# Nanobody substitutions against a bacterial AIG2-like protein

The target is a bacterial gamma-glutamylcyclotransferase AIG2-like domain-containing protein.

Target sequence: MLHFAYGSNLKIEFLKTILPNAKYVMKACIPNSEIQYSFWSKTQQAGISNIMHVPGKMVHGALFETTEEEMIALDTMEGIYVGDYSRKTFLALGEDGKWYPSELYQVIDPQGPFKPSESYVKGMLEGAKELELDADYIKVIEKMYADSKVV

Starting nanobody sequence, numbered sequentially rather than by an antibody scheme: DVQLVESGGGLVQPGGSLRLSCAASGFTVSIYIMGWFRQAPGKEREFIGAIIWLVGSTYYADSEQGRFTISRDNSKNTLYLQMNSLRPEDTAVYYCAKLDPRGFPGDLEFNVDYWGQGTLVTVSS

Predicted starting complex, target first:
């Protein structure tokens, strides 16, 4: 099965700790979507990324091949069983121009948006840069953080 | 209320073994990540390892040398740390922890939701 990573899971080193047999497949994107920090982490006191439906926007990320057994471990880390995120099947457009059914995590009850922590965004950007995601997309993520405010 | 009660600490000679236990109550343990930490005198708390309870998958700090094993008993809601080939530098207070299921990605650090009270392990010849 394929996992689409768009946030913190873009760091291969971290992802392989949870999914030790995961294999990088390719870069991909989810059309008509945008990143929003719409999950509040009480322990981190900060916003965590989510994928929201926004016509005309695009979320860039990566596809990883993994097993259902390993994905159940990731489900726990995503807080599925406490109602934080849900696992969803989206069609991802691969860099090869083909569509791939892929599993991603989406906030069940989006709130905010909230300001993410600097360390969260740094980790996300490091993963995006390691995978060589589109440079203009990386600038969008950097600007989104720079413009984020606590109201 | 969440309660984590560590036990099994004590005095042991170098090369010895100990099994620490952590009895968990006040929450549904199976939907969480549980971990072990330690704090040697004058040092910061150090991550040892974690277990994703539902599937039993375990993760250990890079500095871990294969002497410690994390396990759990579903019927007793109890987390274990088996420590073998103990050395004087393993002397520390050992803490059980309930981890935030939304761990911080990229740095392999788990955010702790609740700490146990700790159990002292002394390794001395």
């Amino acid at each position: 099965m394929l996992h689409f990573a768009y946030g913190s899971n873009l760091k291969i080193e971290f992802l392989k700790t949870i999914l030790p047999n995961a294999k990088y497949v390719m870069k991909a994107c989810i059309p008509n979507s945008e990143i929003q920090y719409s999950f509040w982490s009480k322990t981190q006191q900060a916003g965590i990324s989510n994928i929201m439906h926004v016509p005309g926007k695009m979320v860039h990320g990566a596809l990883f091949e993994t097993t259902e057994e390993e994905m159940i471990a990731l489900d726990t880390m995503e807080g599925i069983y406490v109602g934080d995120y849900s696992r969803k099947t989206f069609l991802a457009l691969g860099e090869d121009g083909k569509w791939y059914p892929s599993e991603l995590y989406q906030v069940i009850d989006p709130q905010g948006p909230f300001k993410p922590s600097e360390s969260y965004v740094k980790g996300m950007l490091e993963g995006a840069k390691e995978l060589e995601l589109d440079a203009d997309y990386i600038k969008v993520i950097e600007k989104m953080y720079a413009d984020s405010k606590v109201v | 209320d969440v309660q984590l009660v560590e036990s099994g600490g004590g005095l042991v000679q170098p090369g010895g073994s100990l099994r620490l236990s952590c009895a968990a109550s006040g929450f549904t343990v199976s939907i969480y990540i549980m971990g072990w930490f330690r704090q040697a005198p004058g040092k910061e708390r150090e991550f040892i390892g974690a277990i994703i309870w539902l599937v039993g998958s375990t993760y250990y700090a890079d500095s871990e040398q294969g002497r410690f094993t994390i396990s759990r008993d579903n019927s007793k809601n109890t987390l274990y740390l088996q420590m073998n080939s103990l050395r004087p530098e393993d002397t520390a207070v050992y803490y059980c922890a309930k981890l935030d299921p939304r761990g911080f990605p990229g740095d392999l650090e788990f955010n702790v939701d609740y700490w146990g009270q700790g159990t002292l392990v002394t390794v001395s010849s």

All structures and outcomes described here are computed, not measured, and real binding may differ.

## L54D

The predicted result of L54D, in CDR2, is a large setback against the template (the best design so far, here the starting sequence). The binder's Leu54 rests against target Ile72, in a helix, and Tyr81, in a loop. With aspartate there, the mutant has no reliable modelled pose, probably because a carboxylate is costly to bury against these largely nonpolar side chains. Leu54 stays.

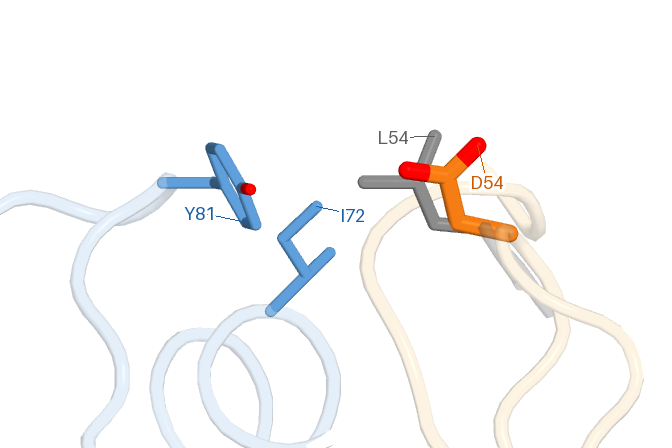
L54D beside target Ile72 and Tyr81, with the old side chain in gray, the new one in orange and target residues in blue. Only one of the repeated predictions is pictured each time, with dashes for its possible hydrogen bonds; only those that persist from model to model count as bonds in the text.

## V55I

V55I yields a binder expected to grip the target about as firmly as the template does. Val55, in CDR2, lies against the target's helical Ile72 and Ala73, and isoleucine touches the same residues. Both side chains are branched and hydrophobic, and the added carbon finds no new partner. The template keeps valine.

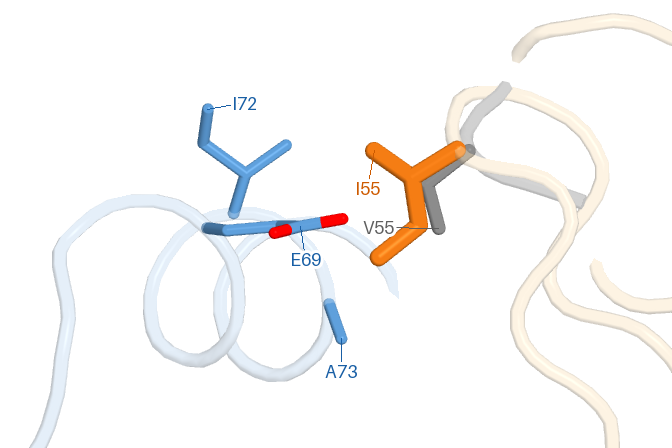
V55I with target Glu69, Ile72 and Ala73.

## I52M and V55Y

Computed binding for I52M with V55Y is far weaker than for the template. These CDR2 positions share a target helix, with Ile52 covering its Ala73, Thr76 and Met77, and Val55 its Ile72 and Ala73. The mutant cannot be placed with confidence. A longer methionine and a bulky tyrosine may crowd the helix, but neither can be blamed alone. Both are dropped.

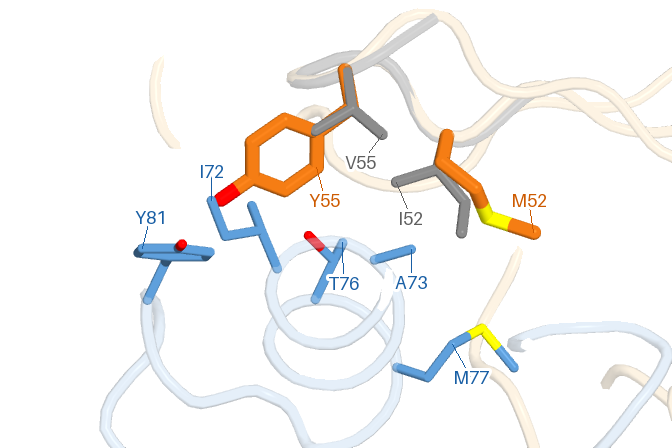
V55Y and I52M laid onto the template's pose, with target Ile72, Ala73, Thr76, Met77 and Tyr81.

## V55T

Relative to the template, V55T makes the nanobody a roughly equivalent binder in the prediction. Threonine keeps valine's contact with target Ile72 and loses Ala73, while the binder's Asn111 picks up target Thr43. Position 55 appears to tolerate a hydroxyl on a side chain of valine's shape. The template is unchanged.

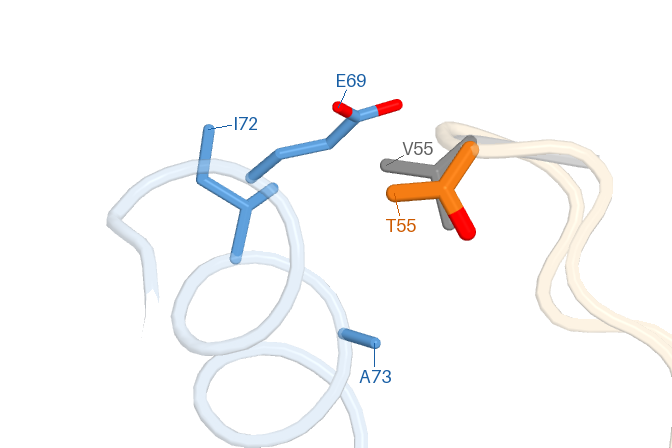
V55T with target Glu69, Ile72 and Ala73.

## R102P

In essence, R102P pushes predicted binding upward. In CDR3, Arg102 leans on Phe39 in a target strand, whereas proline meets the target's helical Met77. The binder's Ile33 also gains target Thr76, and its Pro105 gains target Asn9 and Ile18. Proline restricts the backbone and, following Pro101, may hold the loop in a shape that seats its neighbours better. This mutant becomes the template.

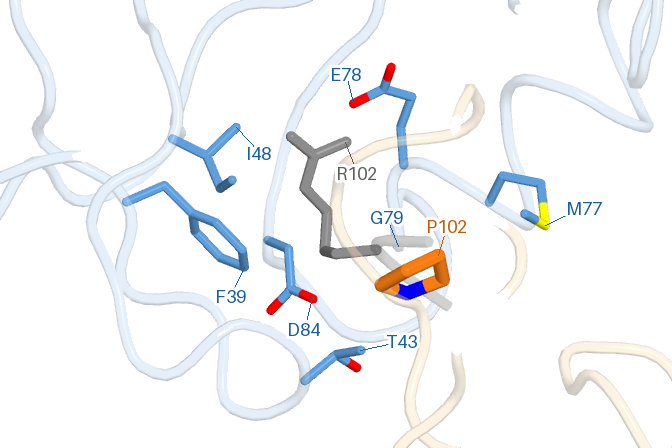
R102P amid target Phe39, Thr43, Ile48, Met77, Glu78, Gly79 and Asp84.

## L108F

On a first look at the prediction, L108F seems neutral for binding. In the current template, Leu108 of CDR3 touches the target's helical Thr17. Phenylalanine keeps that contact and extends to target Ile18, so there appears to be room for a ring, though no clear benefit. The substitution is not adopted from this mutant.

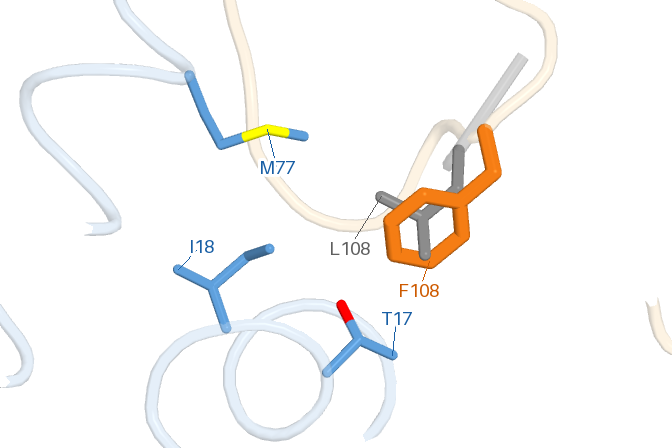
L108F with target Thr17, Ile18 and Met77.

## I52S

For I52S, the prediction amounts to a large setback. The binder's Ile52 supplies a hydrophobic surface to target Ala73, Thr76 and Met77, and the serine mutant finds no dependable pose. Small and polar, serine probably leaves this face of the helix poorly covered. The template is retained.

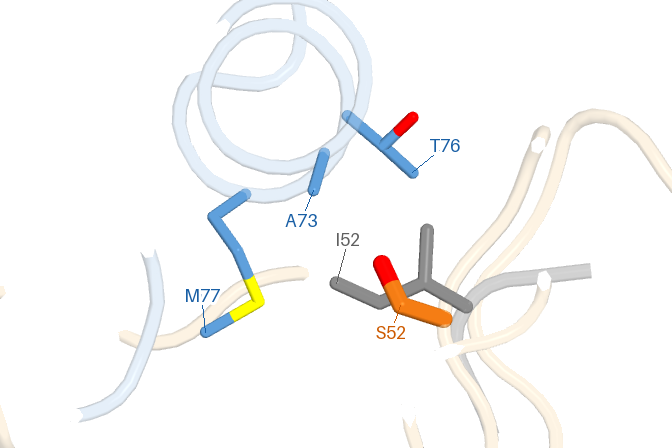
I52S laid onto the template's pose, with target Ala73, Thr76 and Met77.

## I33H

I33H gives a binder predicted to hold the target far less firmly than the template does. Ile33, in CDR1, sits against target Thr76 and Met77, and with histidine the modelled complex becomes uncertain. A flat, polar ring is plausibly a poor replacement for an aliphatic side chain next to methionine. Ile33 stays.

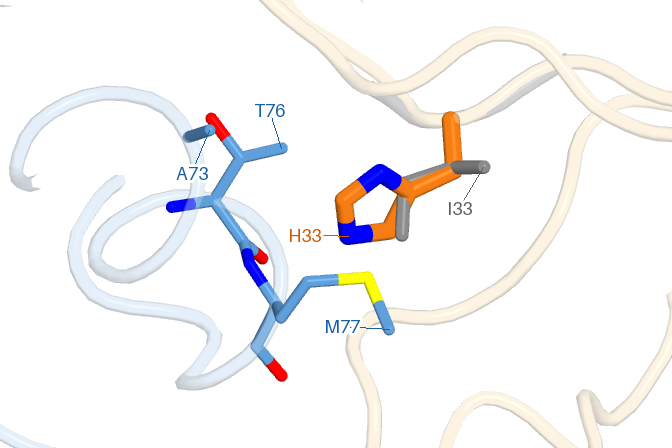
I33H laid onto the template's pose, with target Ala73, Thr76 and Met77.

## E109T

Computed binding for E109T is essentially unaltered. Glu109, in CDR3, only grazes Thr43 in a target loop, and threonine settles against it more fully. Neither the closer contact nor the lost charge shows in the outcome, suggesting a peripheral position. The template keeps glutamate.

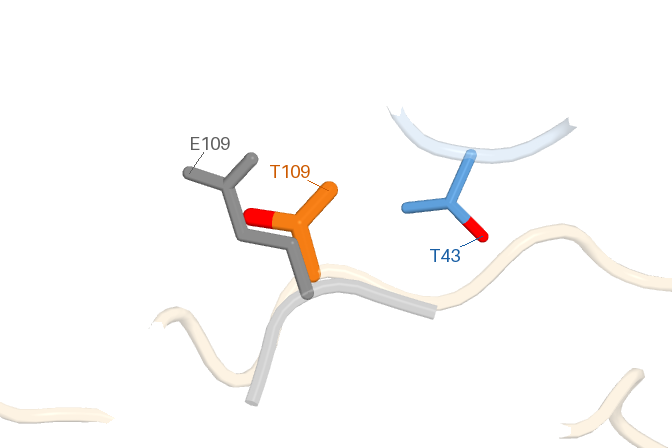
E109T beside target Thr43.

## G103Y and E109Q

Compared with the template, G103Y and E109Q together make a binder predicted to be about equivalent. Gly103, in CDR3, forms a backbone-to-backbone hydrogen bond with target Met77. Tyrosine preserves it and adds packing against target Thr76 and Met77, while Gln109 gives up glutamate's faint touch on target Thr43.

Elsewhere, the binder's Pro102 trades target Met77 for Phe39 and Glu78, and its Ile31 gains target Val82. Its Ile33 and Pro105 lose target Thr76 and Asn9, respectively. The gains and losses may cancel, and neither substitution is kept.

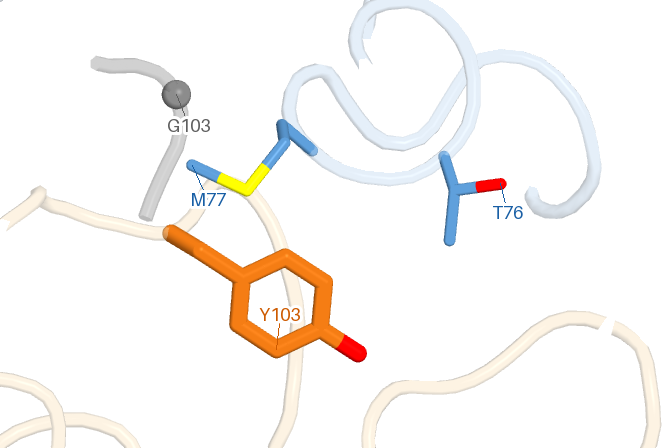
G103Y with target Thr76 and Met77, the old binder laid onto the new pose.

## D100E and P102W

Taken together, D100E and P102W push predicted binding sharply downward. In CDR3, Glu100 presses on target Thr43, where aspartate only brushed Lys42, and Trp102 meets target Ser8 and Glu78 in place of Met77.

The pose shifts. The binder's Ile31 gains target Val82 and its Asn111 hydrogen-bonds to target Gln44, but its Gly103 loses the backbone bond to Met77. Binder Ile33 and Leu54 also come away from target Thr76 and Ile72, respectively. The large indole may displace the nanobody, although D100E could contribute. The template stands.

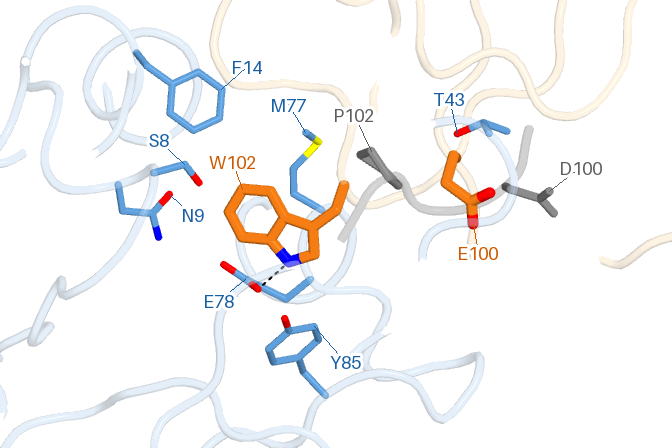
P102W and D100E with target Ser8, Asn9, Phe14, Thr43, Met77, Glu78 and Tyr85.

## S57L and P101Q

At a glance, S57L with P101Q seems to hurt modelled binding. Ser57, in CDR2, hardly reaches target Ala73, and leucine lies against target Pro20 instead. Pro101, in CDR3, fits against the target loop at Gly79 and Val82, whereas glutamine only skims target Thr76, Met77, Gly79 and Asp84.

As the pose moves, the binder's Phe104 leaves target Tyr120 for Ile18 and Met77, and its Ile33 and Pro105 lose target Thr76 and Asn9. Removing proline may loosen CDR3, but the two effects cannot be separated. Neither substitution is carried forward.

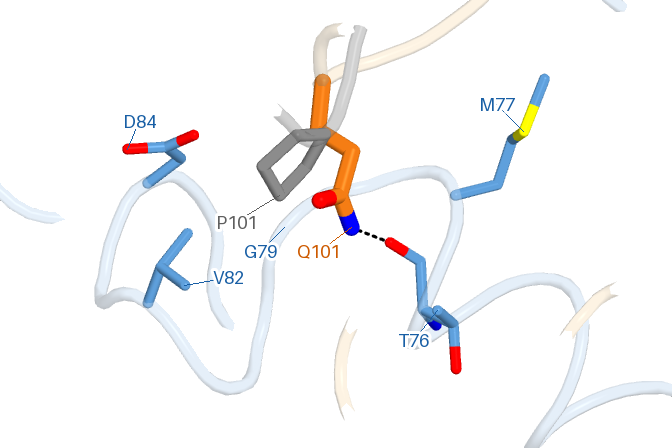
P101Q with target Thr76, Met77, Gly79, Val82 and Asp84.

## I31N and L108F

The predicted verdict on I31N with L108F is an improvement. In CDR1, Ile31 touches target Tyr81, and asparagine reaches both Tyr81 and Val82. At binder position 108, the contact moves from target Thr17 to Met77, whose sulfur-containing side chain generally pairs well with aromatic rings.

The binder's Asp100 gains target Thr43, and its Pro102 gains the hydrophobic strand residues Phe39 and Ile48. In exchange, binder Ile33, Ile52 and Pro101 lose target Thr76, Met77 and Val82, respectively. Since L108F alone is neutral on the same template, the gain seems to need I31N, either by itself or in combination. Both enter the template.

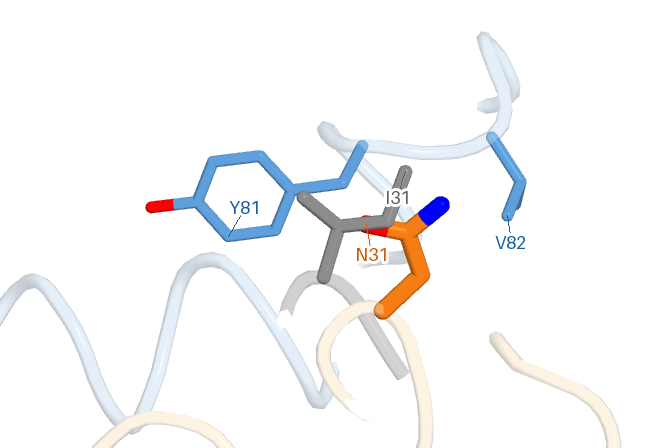
I31N beside target Tyr81 and Val82.

## V29L and D100R

V29L with D100R yields a binder expected to grip far less firmly than the new template. Val29, in CDR1, has no consistent target contact, while Asp100 rests on target Thr43. The mutant has no trustworthy pose. Arginine reverses the charge near target Lys42 and may be repelled, but leucine could also disturb the shape of CDR1. Both are dropped.

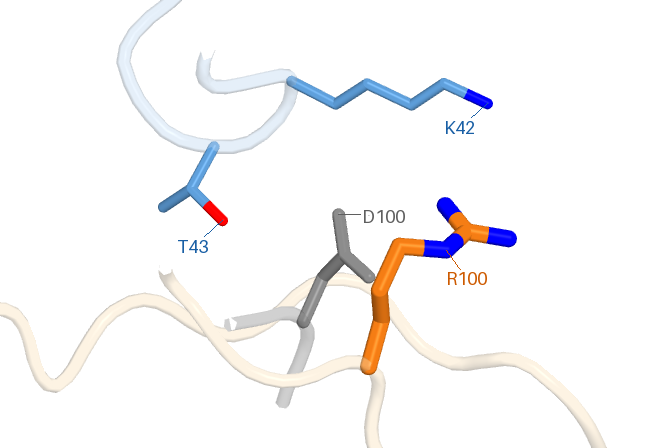
D100R beside target Lys42 and Thr43.

## P101Y and P102I

The computation for P101Y with P102I gives much weaker binding. Tyr101 contacts target Met77 in place of Gly79. The template's Pro102 nestles among target Phe39, Ile48, Glu78 and Tyr85; isoleucine loses Ile48 but adds Asp84 and a backbone hydrogen bond to target Gln44.

Further along CDR3, Pro105 loses target Ile18 and Met77, and Phe108 also loses Met77. Replacing both prolines plausibly alters the loop enough to unseat these residues. The template keeps its prolines.

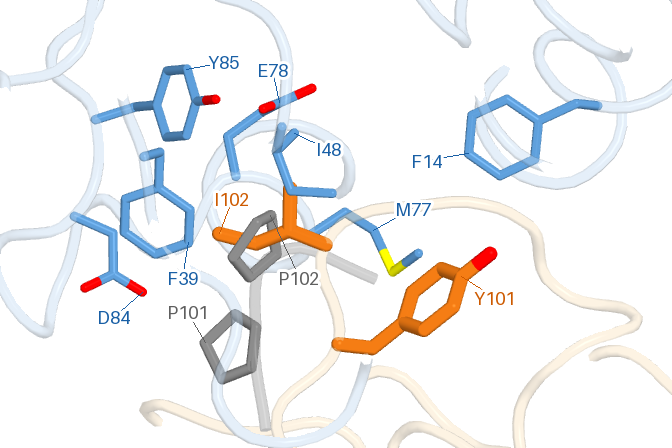
P102I and P101Y with target Phe14, Phe39, Ile48, Met77, Glu78, Asp84 and Tyr85.

## P102Y

Relative to the template, P102Y makes the nanobody a far poorer predicted binder. Tyrosine retains proline's partners, packs against and hydrogen-bonds to target Asp84, and makes backbone hydrogen bonds with target Gln44 and Met77. The binder's Asp100 also gains a hydrogen bond to target Thr43.

However, binder Gly103 loses its backbone bond to Met77, and binder Pro105 loses target Ile18 and Met77. This single substitution suggests that the loop shape supported by Pro102 matters more than richer local contacts. Pro102 stays.

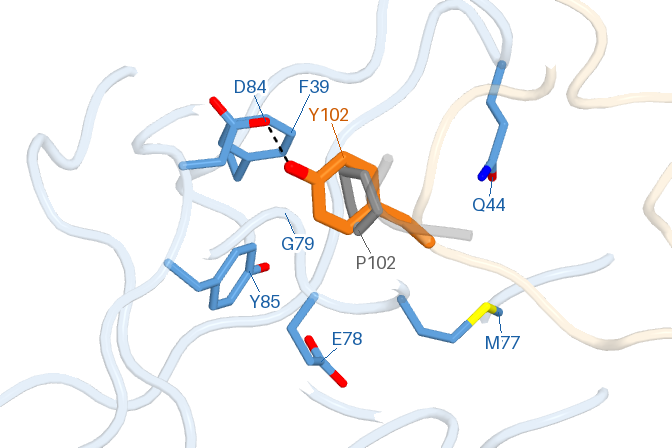
P102Y with target Phe39, Gln44, Met77, Glu78, Gly79, Asp84 and Tyr85.

## I52V

Put simply, I52V moves predicted binding upward. Valine keeps isoleucine's contacts with target Ala73 and Thr76 and gives up Ile18. In CDR3, Phe104 exchanges target Ser8 for Ser119 and Phe108 gains target Thr17, while Pro102 and Pro105 lose target Glu78 and Ile18, respectively.

These contacts do not clearly explain the gain. Valine may let the binder settle more comfortably while preserving the branched hydrophobic surface that serine lacks. The substitution is kept.

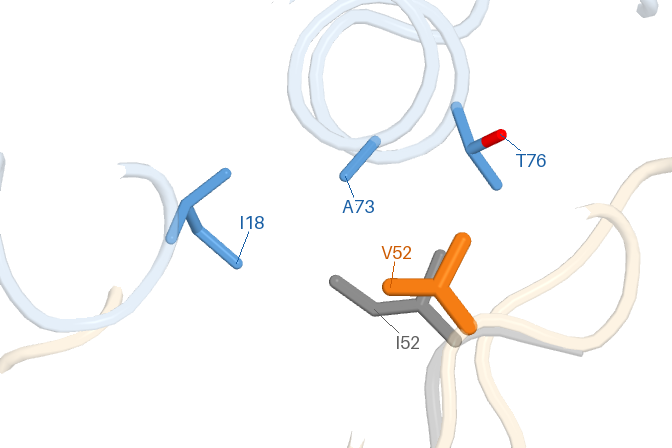
I52V with target Ile18, Ala73 and Thr76.

## What the predictions favor for this target

The best design overall carries I31N, I52V, R102P and L108F. It ranks far above the start in predicted binding, and its interface is modelled with confidence.

Final sequence: DVQLVESGGGLVQPGGSLRLSCAASGFTVSNYIMGWFRQAPGKEREFIGAIVWLVGSTYYADSEQGRFTISRDNSKNTLYLQMNSLRPEDTAVYYCAKLDPPGFPGDFEFNVDYWGQGTLVTVSS

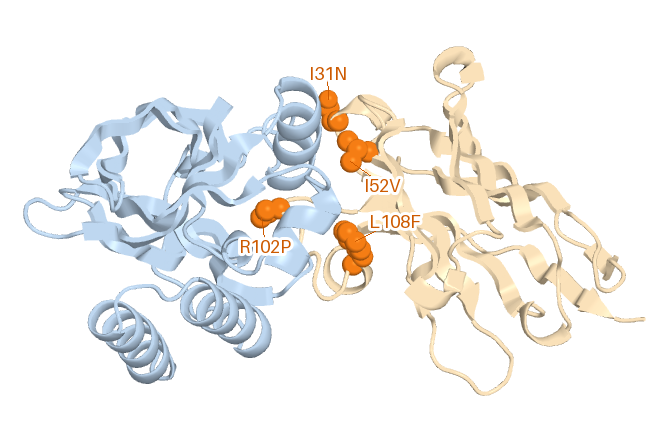
The whole final complex, with the target in pale blue, the binder in pale orange and side chains that differ from the start as orange spheres.

The predictions favor compact aliphatic side chains against the target helix from Ile72 to Met77: isoleucine at binder position 33, valine at 52, and a small branched residue at 55, where valine, isoleucine and threonine fare alike. At the target's Tyr81 and Val82, they favor a hydrophobic Leu54 on the binder, accompanied by Asn31 and Tyr32.

In CDR3, they favor prolines at 101 and 102, the latter against target Phe39, Ile48 and Tyr85, and a backbone hydrogen bond from position 103 to target Met77. The binder's Phe104, Pro105 and Phe108 spread nonpolar surface over target Phe14, Thr17, Met77 and Tyr120. Binder Tyr59 covers target Thr17 and Ile18, and binder Asp113 forms a salt bridge with target Lys42, though no mutant tests either. Position 109 appears permissive.

The predictions disfavor aspartate at 54, serine at 52, histidine at 33 and tyrosine at 102. Paired substitutions also caution, less conclusively, against enlarging 52 and 55 together and against replacing Asp100 or Pro101. Extra contacts appear to be a poor trade when they unseat the rest of CDR3 from target Met77.